Target: Polymerase beta nucleotidyltransferase domain-containing protein

Target sequence: MSKRDKEIIARCAKKYRVSSIYLFGSSLDKNVYNDIDLAVRGIKPEVFFKFYGELLRNLSKPVDLVDLSNKSLFNQIIEEQGVRIYG

Starting nanobody (VHH), numbered sequentially along the chain: QLQLVESGGGLVQAGGSMRLSCAASRNIRKYLMGWHRQAPGKQRELVAKILNGLKSYADSVKGRFTISRDNTKNTVYLQMNSLKVEDTAVYYCAAEAKGTTPLYWGQGTQVTVSS

A model of the two together, with the target as the first chain:
């Protein structure tokens, strides 16, 4: 994942006061990837879609955003094994 | 809906190896895929899970089992090495979309490890 995209993610995370951001998609295990898969912890529900929309507008690739507040095996593996890129 | 079919189970001697396969009816790239097992008289337990390149294992199988997937074949594998009698169980493939509980299960395949 590009340095510019990482900088945009960090700026947006700070603006929306999120606790942490994880990367979990194909950008972890491939040099060539079609989308950016992110997970967020500690975001207020009322701003989630504003945050998501800002990422979609500013990042270089389509964004898939998951809220880690929901308990699931899907979310669990991201926090266990994903790459924390903010927080 | 997503259908999952397990194969590769059977009888194996302790210390042996076996590979299970789970064929999905459609693309699994965005799914958390997992292998669970249920031994007689026990509750079903998670054995291994994979999401893209992220992998996680139950402590009882770490170092012996490897989960992998082939997105071109929509197939997930469980390579089981150094098998023990306590690995005897019905093994189930499961799939979970982002942010939800597992919604799709296979029918299971029996693995029997003899001493």
């Amino acid at each position: 994942m590009s340095k510019r995209d990482k900088e945009i993610i960090a700026r947006c995370a700070k603006k929306y006061r999120v606790s942490s951001i994880y990367l979990f998609g194909s950008s972890l295990d491939k040099n060539v990837y079609n989308d950016i898969d992110l997970a967020v912890r500690g975001i207020k529900p009322e701003v989630f879609f504003k945050f998501y929309g800002e990422l979609l507008r500013n990042l270089s690739k389509p964004v898939d955003l998951v809220d880690l507040s929901n308990k699931s095996l899907f979310n669990q593996i991201i926090e266990e094994q994903g790459v924390r890129i903010y927080g | 809906q997503l259908q999952l079919v397990e194969s590769g189970g059977g009888l194996v001697q302790a210390g042996g190896s076996m590979r299970l396969s789970c064929a999905a009816s459609r693309n699994i790239r965005k799914y958390l895929m997992g292998w669970h097992r249920q031994a007689p008289g026990k509750q079903r337990e998670l054995v291994a899970k994979i999401l893209n390149g992220l992998k996680s294992y139950a402590d009882s199988v770490k170092g012996r089992f490897t989960i992998s997937r082939d997105n071109t074949k929509n197939t997930v594998y469980l390579q089981m090495n150094s098998l023990k009698v306590e690995d005897t169980a019905v093994y189930y493939c499961a799939a979970e979309a982002k942010g939800t509980t597992p919604l799709y299960w296979g029918q299971g395949t029996q693995v029997t490890v003899s001493s």

Every structure and binding outcome here is a computed prediction, and none has been measured.

## Variant 1: K30I + K55E

The binder's K30, in CDR1, forms salt bridges with target D35, D37 and D64, while its K55, in CDR2, only brushes target I77 and Q81. The binder with K30I + K55E is a far weaker predicted hit than the start, which remains the working design.

The variant cannot be placed reliably on the target. Removing a positive charge from the aspartate cluster is a likely cause, though the added glutamate may contribute.

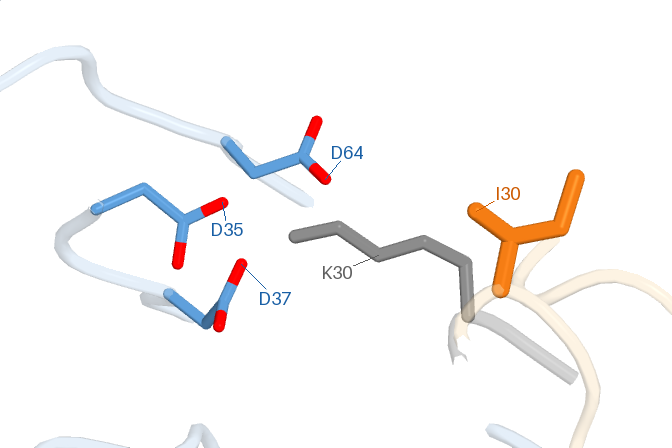
K30I laid onto the earlier design's pose, with the old side chain in gray, the new one in orange and target D35, D37 and D64 in blue. Throughout, dashed lines are the polar contacts of just the one model drawn; the description keeps to bonds found in a majority of the models.

## Variant 2: L51F + L54S

In CDR2, L51 rests against target F24, F74, I77 and I78, and L54 against target F24, L28, I77, Q81 and G82. With L51F + L54S, predicted binding moves sharply downward, and both swaps are dropped.

No dependable binding mode emerges. Phenylalanine may crowd this hydrophobic patch, serine may leave it poorly covered, or both.

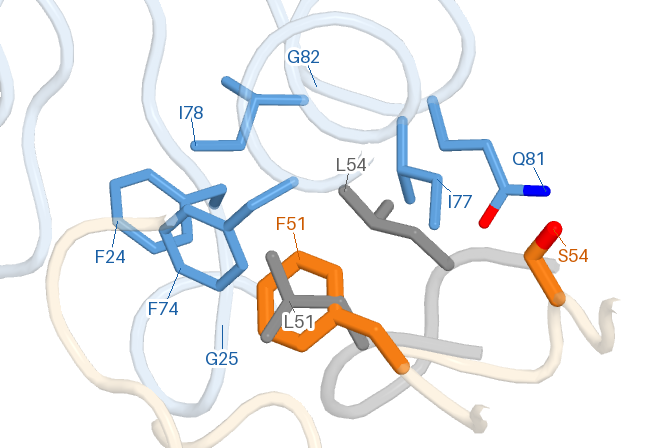
L51F + L54S beside target F24, F74, I77, I78 and Q81.

## Variant 3: K55I

This swap replaces the CDR2 lysine that grazes target I77 and Q81. K55I leaves predicted binding about where it is, and the working design stands.

Isoleucine makes the same faint contacts, suggesting that this side chain matters little. The salt bridge from binder R29 to target D35 and the hydrogen bond from binder S56 to target E80 disappear at no evident cost.

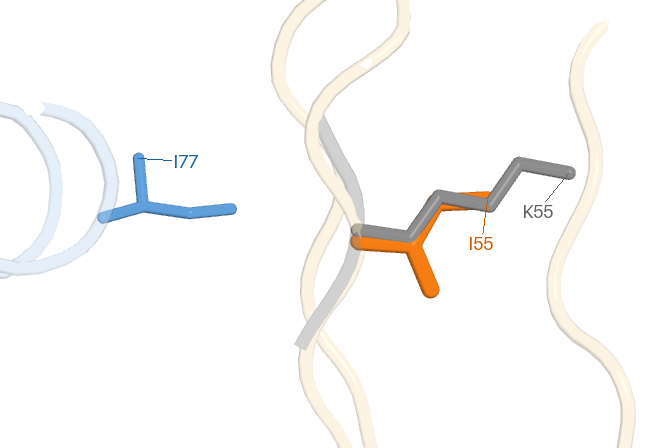
K55I beside target I77.

## Variant 4: E96Q

In CDR3, E96 hydrogen-bonds to target S72 and to the backbone of target L73 and F74, and also lies against that pair. With E96Q in place, the binder is predicted to bind far better, and this becomes the working design.

Glutamine retains only the backbone hydrogen bonds. The gain probably comes from losing the charge, since a neutral amide is easier to bury beside hydrophobic residues than a carboxylate.

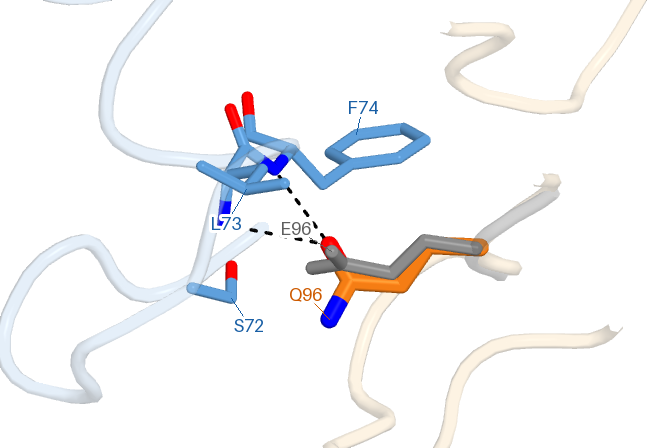
E96Q with target S72, L73 and F74.

## Variant 5: K30Y + T100Y

Tyrosines replace K30, which pairs with target D35, D37 and D64, and CDR3's T100, which skims target S72. The resulting binder is a far weaker predicted hit than the working design and is set aside.

Its position on the target is uncertain. As in variant 1, the aspartates lose a positive partner, which may explain the drop, but again a second swap clouds the cause.

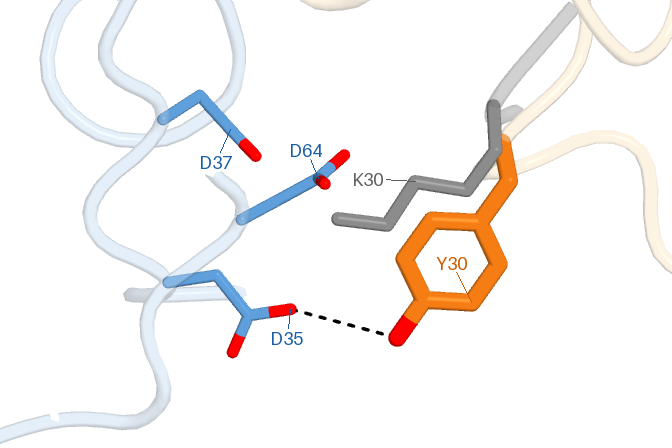
K30Y near target D35, D37 and D64.

## Variant 6: L32F + T100S

CDR1's L32 nestles against L73, F74 and I77 on a target helix, while binder T100 just reaches target S72. The predicted direction for binding with L32F + T100S is steeply downward, so neither swap is kept.

The modelled complex is too uncertain to read. The aromatic ring may be too bulky for the space leucine fills, although a role for T100S cannot be excluded.

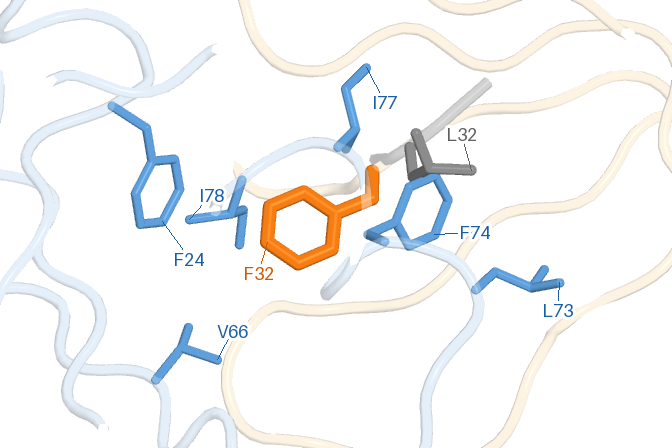
L32F among target F24, V66, L73, F74, I77 and I78.

## Variant 7: S56G

In CDR2, S56 lies against target I77 and hydrogen-bonds to target E80. S56G greatly impairs predicted binding, and serine stays.

Glycine loses that bond and keeps only faint contact with target I77. The bond also disappears in variant 3 without harm, so reduced packing or a more flexible backbone is the likelier explanation.

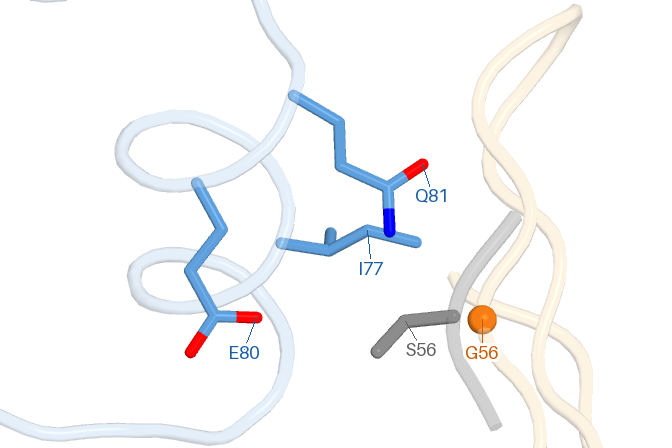
S56G beside target I77, E80 and Q81.

## Variant 8: L32R + S56A

Binder L32 covers target L73, F74 and I77, and binder S56 meets target I77 and E80. With L32R + S56A in place, the binder is expected to bind far worse, and the working design is unchanged.

No trustworthy placement is found. Burying arginine's charge against a hydrophobic helix face would probably be costly, but its effect cannot be separated from that of the alanine.

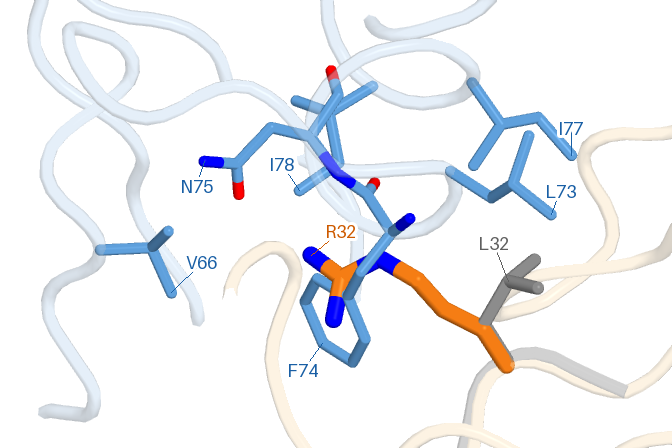
L32R laid onto the earlier design's pose, near target V66, L73, F74, I77 and I78.

## Variant 9: G53T + K55I

Both swaps fall in CDR2, where G53 has no lasting target contact and K55 brushes target I77 and Q81. The binder with G53T + K55I is a stronger predicted hit and becomes the working design.

T53 lightly meets target L28 and D29, and I55 remains peripheral. Binder L54 gains contact with target I78, while binder S56 loses its hydrogen bond to target E80. K55I alone is neutral in the starting design, which hints that G53T helps, perhaps by steadying the loop, though the swaps could act together.

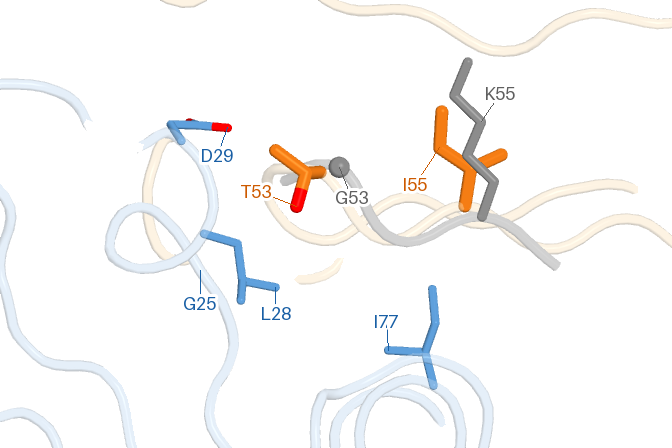
G53T + K55I with target G25, L28, D29 and I77.

## Variant 10: N52T + Q96L

In the working design, CDR2's N52 sits against target G25, and Q96 hydrogen-bonds to the backbone of target L73 and F74. Predicted binding heads sharply downward with N52T + Q96L, and the pair is discarded.

T52 contacts target F24 and G25 and bonds to the F24 backbone, and binder L54 also reaches F24. However, L96 makes only glancing contact, and binder L46 loses target L73. Leucine's side chain cannot form hydrogen bonds, and that loss may outweigh the added CDR2 contacts.

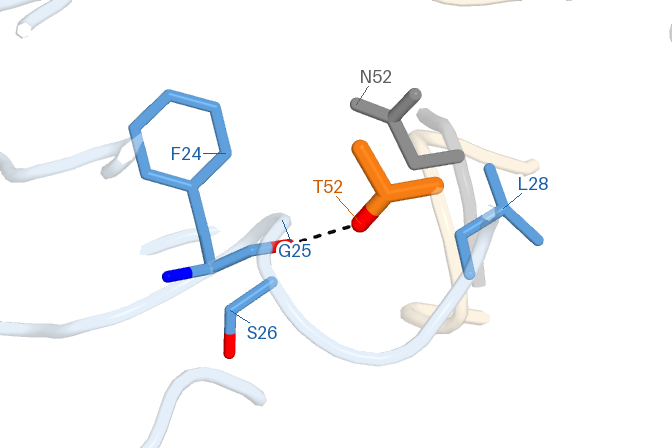
N52T beside target F24, G25, S26 and L28.

## Variant 11: A97G + P102D

In CDR3, A97 grazes target F74, and P102 makes no consistent contact. A97G + P102D does not appreciably move predicted binding and is not carried forward.

G97 still grazes target F74, and D102 stays out of the interface. Both positions probably contribute too little for these swaps to register.

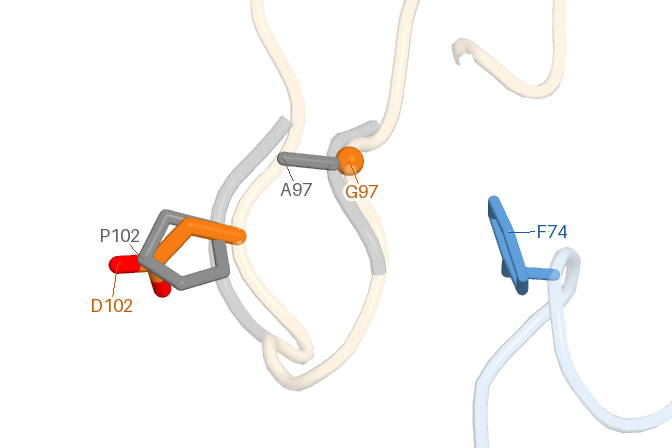
A97G + P102D with target F74.

## Variant 12: Q96N

This swap shortens the glutamine that hydrogen-bonds to the backbone of target L73 and F74. With Q96N in place, modelled binding is far worse, so glutamine stays.

Asparagine loses those bonds and only skims target F74, and binder L46 loses contact with target L73. The amide is the same but sits on a chain one methylene shorter, so reach appears to matter as well as neutrality.

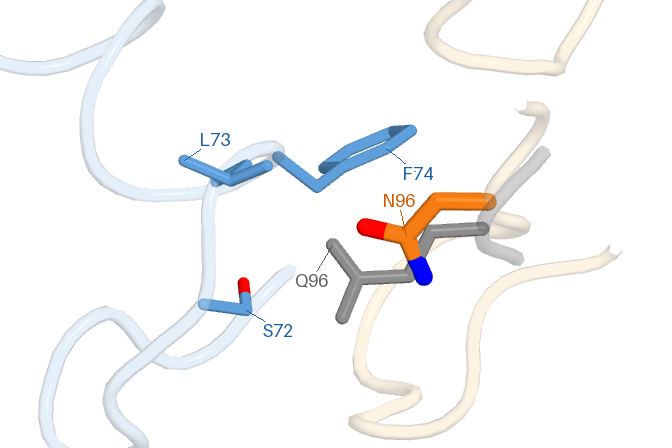
Q96N near target S72, L73 and F74.

## Variant 13: R29T + T53V

CDR1's R29 has only marginal contact with target S26 at this stage, as does binder T53 with target L28 and D29. The binder with R29T + T53V is predicted to be a comparable hit to the working design, which is retained.

T29 has no stable contact, while V53 settles more closely against target L28 and D29. Valine shares threonine's branched shape, so the hydroxyl seems dispensable, unless the swaps offset each other.

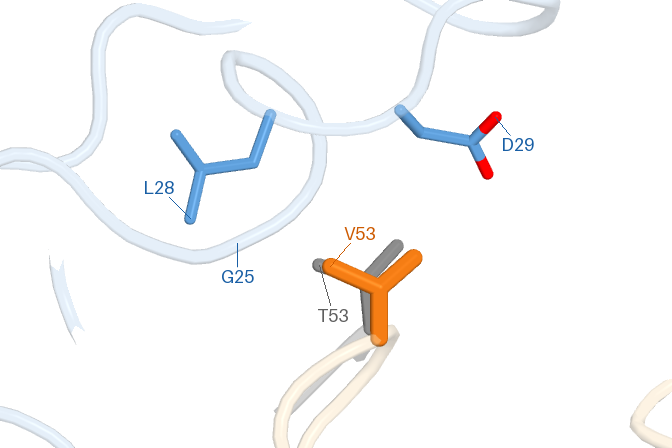
T53V beside target G25, L28 and D29.

## Variant 14: T53Y + L54Q

Binder T53 brushes target L28 and D29, while L54 lies against target I77, I78, Q81 and G82. The direction of predicted binding with T53Y + L54Q is strongly downward, and neither swap is adopted.

Y53 hydrogen-bonds to target D29, and Q54 to the backbone of target G25 and I77. Q54 also contacts target L28 and Q81, but both it and binder L51 lose their packing against target I78. The new bonds may not repay the cost of burying a polar group in place of leucine, though tyrosine's bulk could also matter.

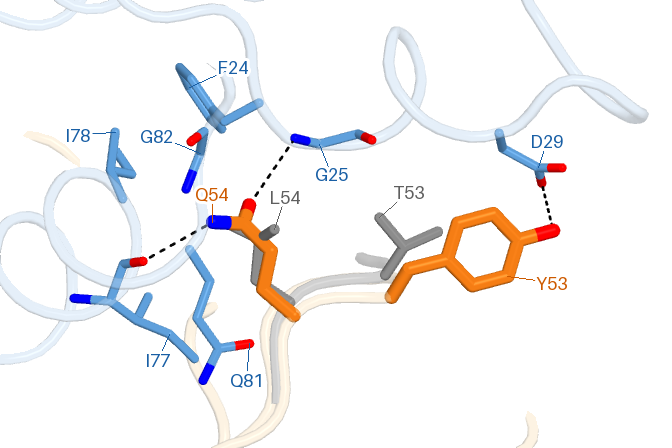
T53Y + L54Q among target F24, G25, D29, I77, I78 and Q81.

## Variant 15: Y31L + N52R

CDR1's Y31 just reaches target F74, and CDR2's N52 rests on target G25. With Y31L + N52R in place, the binder is predicted to bind better, and both swaps join the working design.

L31 stays marginal. R52 lies along target F24 and G25 and takes over the salt bridges to target D37 and D64 from binder K30. Binder K98 gains a hydrogen bond to the backbone of target L65. Arginine's mix of packing and charge pairing is a plausible reason, but neither swap is tested alone.

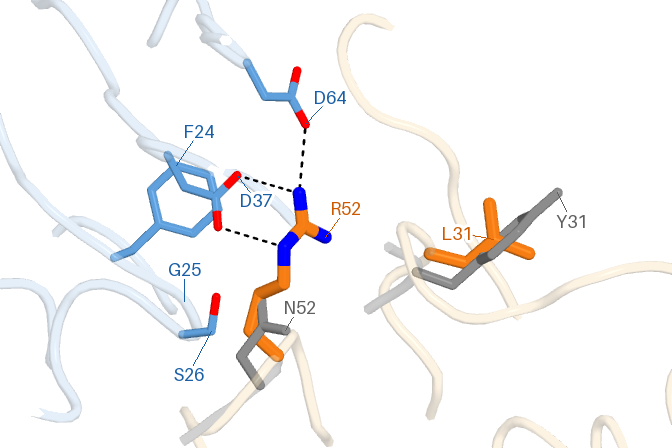
Y31L + N52R with target F24, G25, D37 and D64.

## Variant 16: L32T

Threonine replaces the CDR1 leucine seated against target L73, F74 and I77. The binder with L32T is a far weaker predicted hit, and leucine is kept.

The variant has no reliable modelled placement. This swap isolates position 32 and suggests that a shorter, more polar side chain cannot cover the helix face adequately.

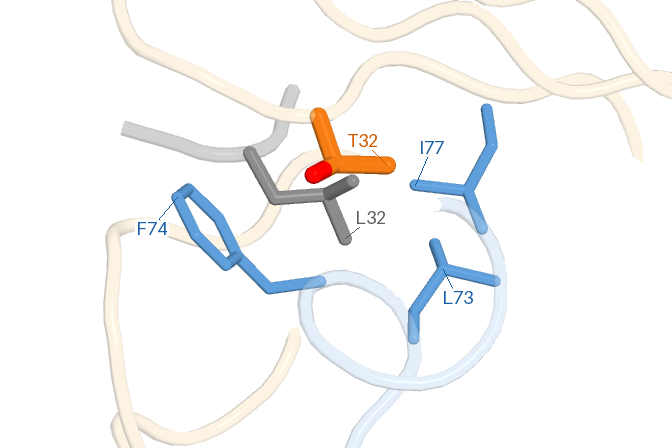
L32T beside target L73, F74 and I77.

## Variant 17: S56K + Q96L

Binder S56 sits against target I77, and Q96 bonds to the backbone of target L73 and F74. S56K + Q96L sends predicted binding steeply downward, so the working design stands.

The new contacts cannot be read with confidence. Q96L also features in the large drop of variant 10, consistent with a need for its hydrogen bonds, while lysine may be too large for serine's place.

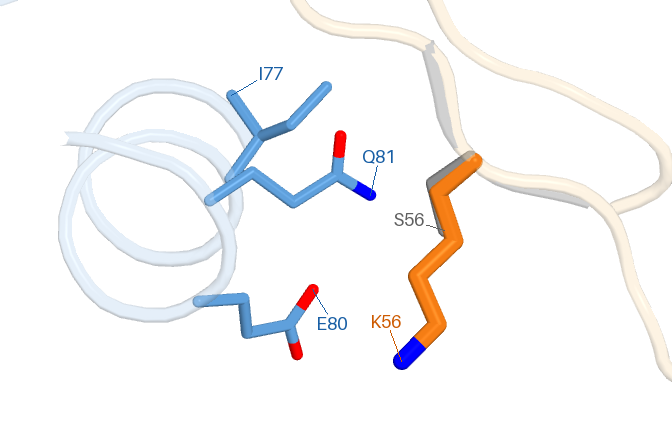
S56K laid onto the earlier design's pose, near target I77, E80 and Q81.

## Variant 18: T53D + A97S

Binder T53 now grazes target G25, and A97 grazes target F74. T53D + A97S makes little difference to predicted binding and is not kept.

D53 fits more closely against target G25, and S97 remains in light contact with target F74. These edge positions seem able to accommodate small polar side chains.

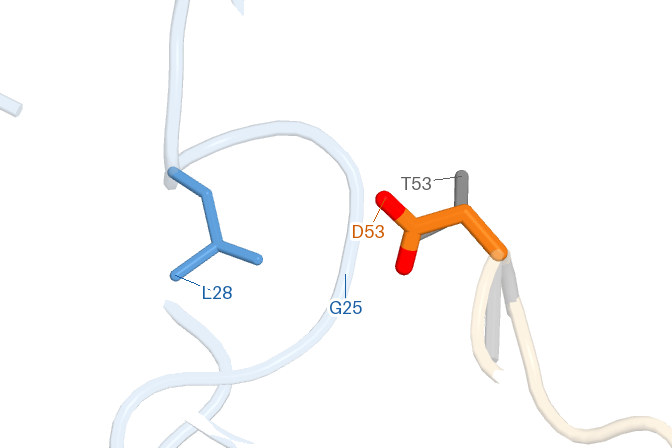
T53D beside target G25 and L28.

## Variant 19: R29N + L54M

Binder R29 forms a salt bridge with target D35 in the working design, and L54 covers target F24, I77, I78 and Q81. With R29N + L54M in place, the binder is expected to bind about the same, and the swaps are not adopted.

N29 loses contact, while M54 preserves leucine's partners, probably because it is similarly hydrophobic and close in size. Binder K49 also loses its salt bridge to target E80, and binder L51 and S56 lose packing against target F24 and I77, respectively. The contacts do not explain why these losses cost so little.

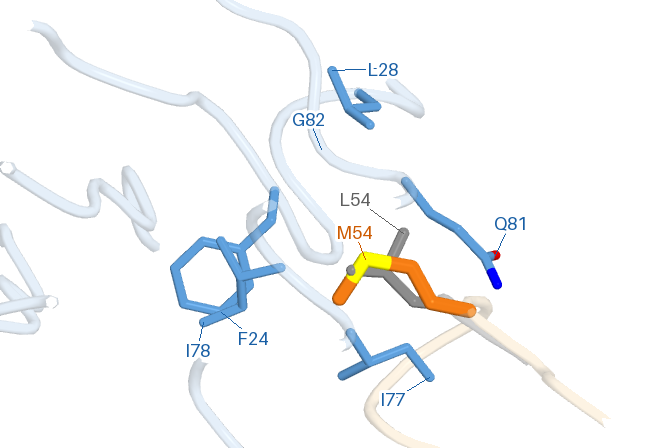
L54M among target F24, L28, I77, I78 and Q81.

## The final design

The best design overall is variant 15, which carries Y31L + N52R + G53T + K55I + E96Q and is predicted to bind far better than the start. Its interface is modelled with confidence.

Final sequence: QLQLVESGGGLVQAGGSMRLSCAASRNIRKLLMGWHRQAPGKQRELVAKILRTLISYADSVKGRFTISRDNTKNTVYLQMNSLKVEDTAVYYCAAQAKGTTPLYWGQGTQVTVSS

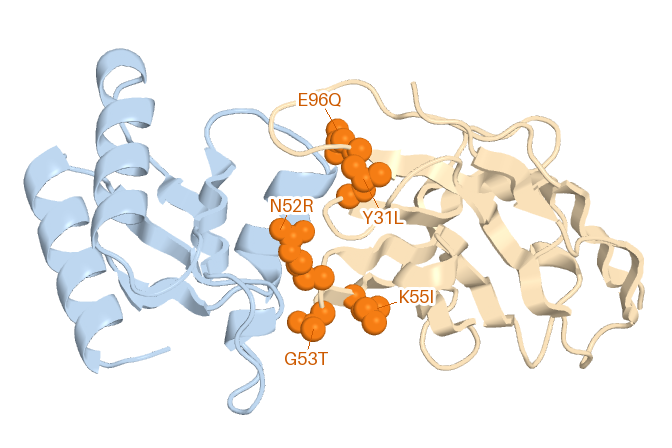
The whole final complex, with the target in pale blue, the binder in pale orange and the side chains that differ from the start as orange spheres.

## What the target wants from a binder

The predictions favor medium-sized hydrophobic side chains over target F24, L73, F74, I77 and I78, supplied chiefly by binder L32, L51 and L54. Every variant that replaces L32 fares far worse, including threonine on its own. Methionine appears acceptable at binder position 54, whereas paired swaps that put serine or glutamine there, or phenylalanine at 51, fare poorly. Beside target I77, binder position 56 favors serine over glycine.

At binder position 96, the predictions favor a neutral side chain that can reach and hydrogen-bond to the backbone of target L73 and F74. Single swaps put glutamine far ahead of both charged glutamate and shorter asparagine.

The target's acidic residues appear to favor positive partners. In the final model, binder R52 pairs with target D37 and D64, K98 with target D64, R29 with target D35, and K49 with target E80, although the R29 and K49 bridges seem dispensable. Binder K30 is worth retaining, since both variants that remove it fare far worse, albeit with second swaps and without R52.

Binder positions 29, 53, 55, 97 and 102 offer the most room for variation. The predictions argue against stripping positive charge from the aspartate cluster, shortening Q96, or trading the central leucines for polar or bulky side chains, even where new hydrogen bonds appear.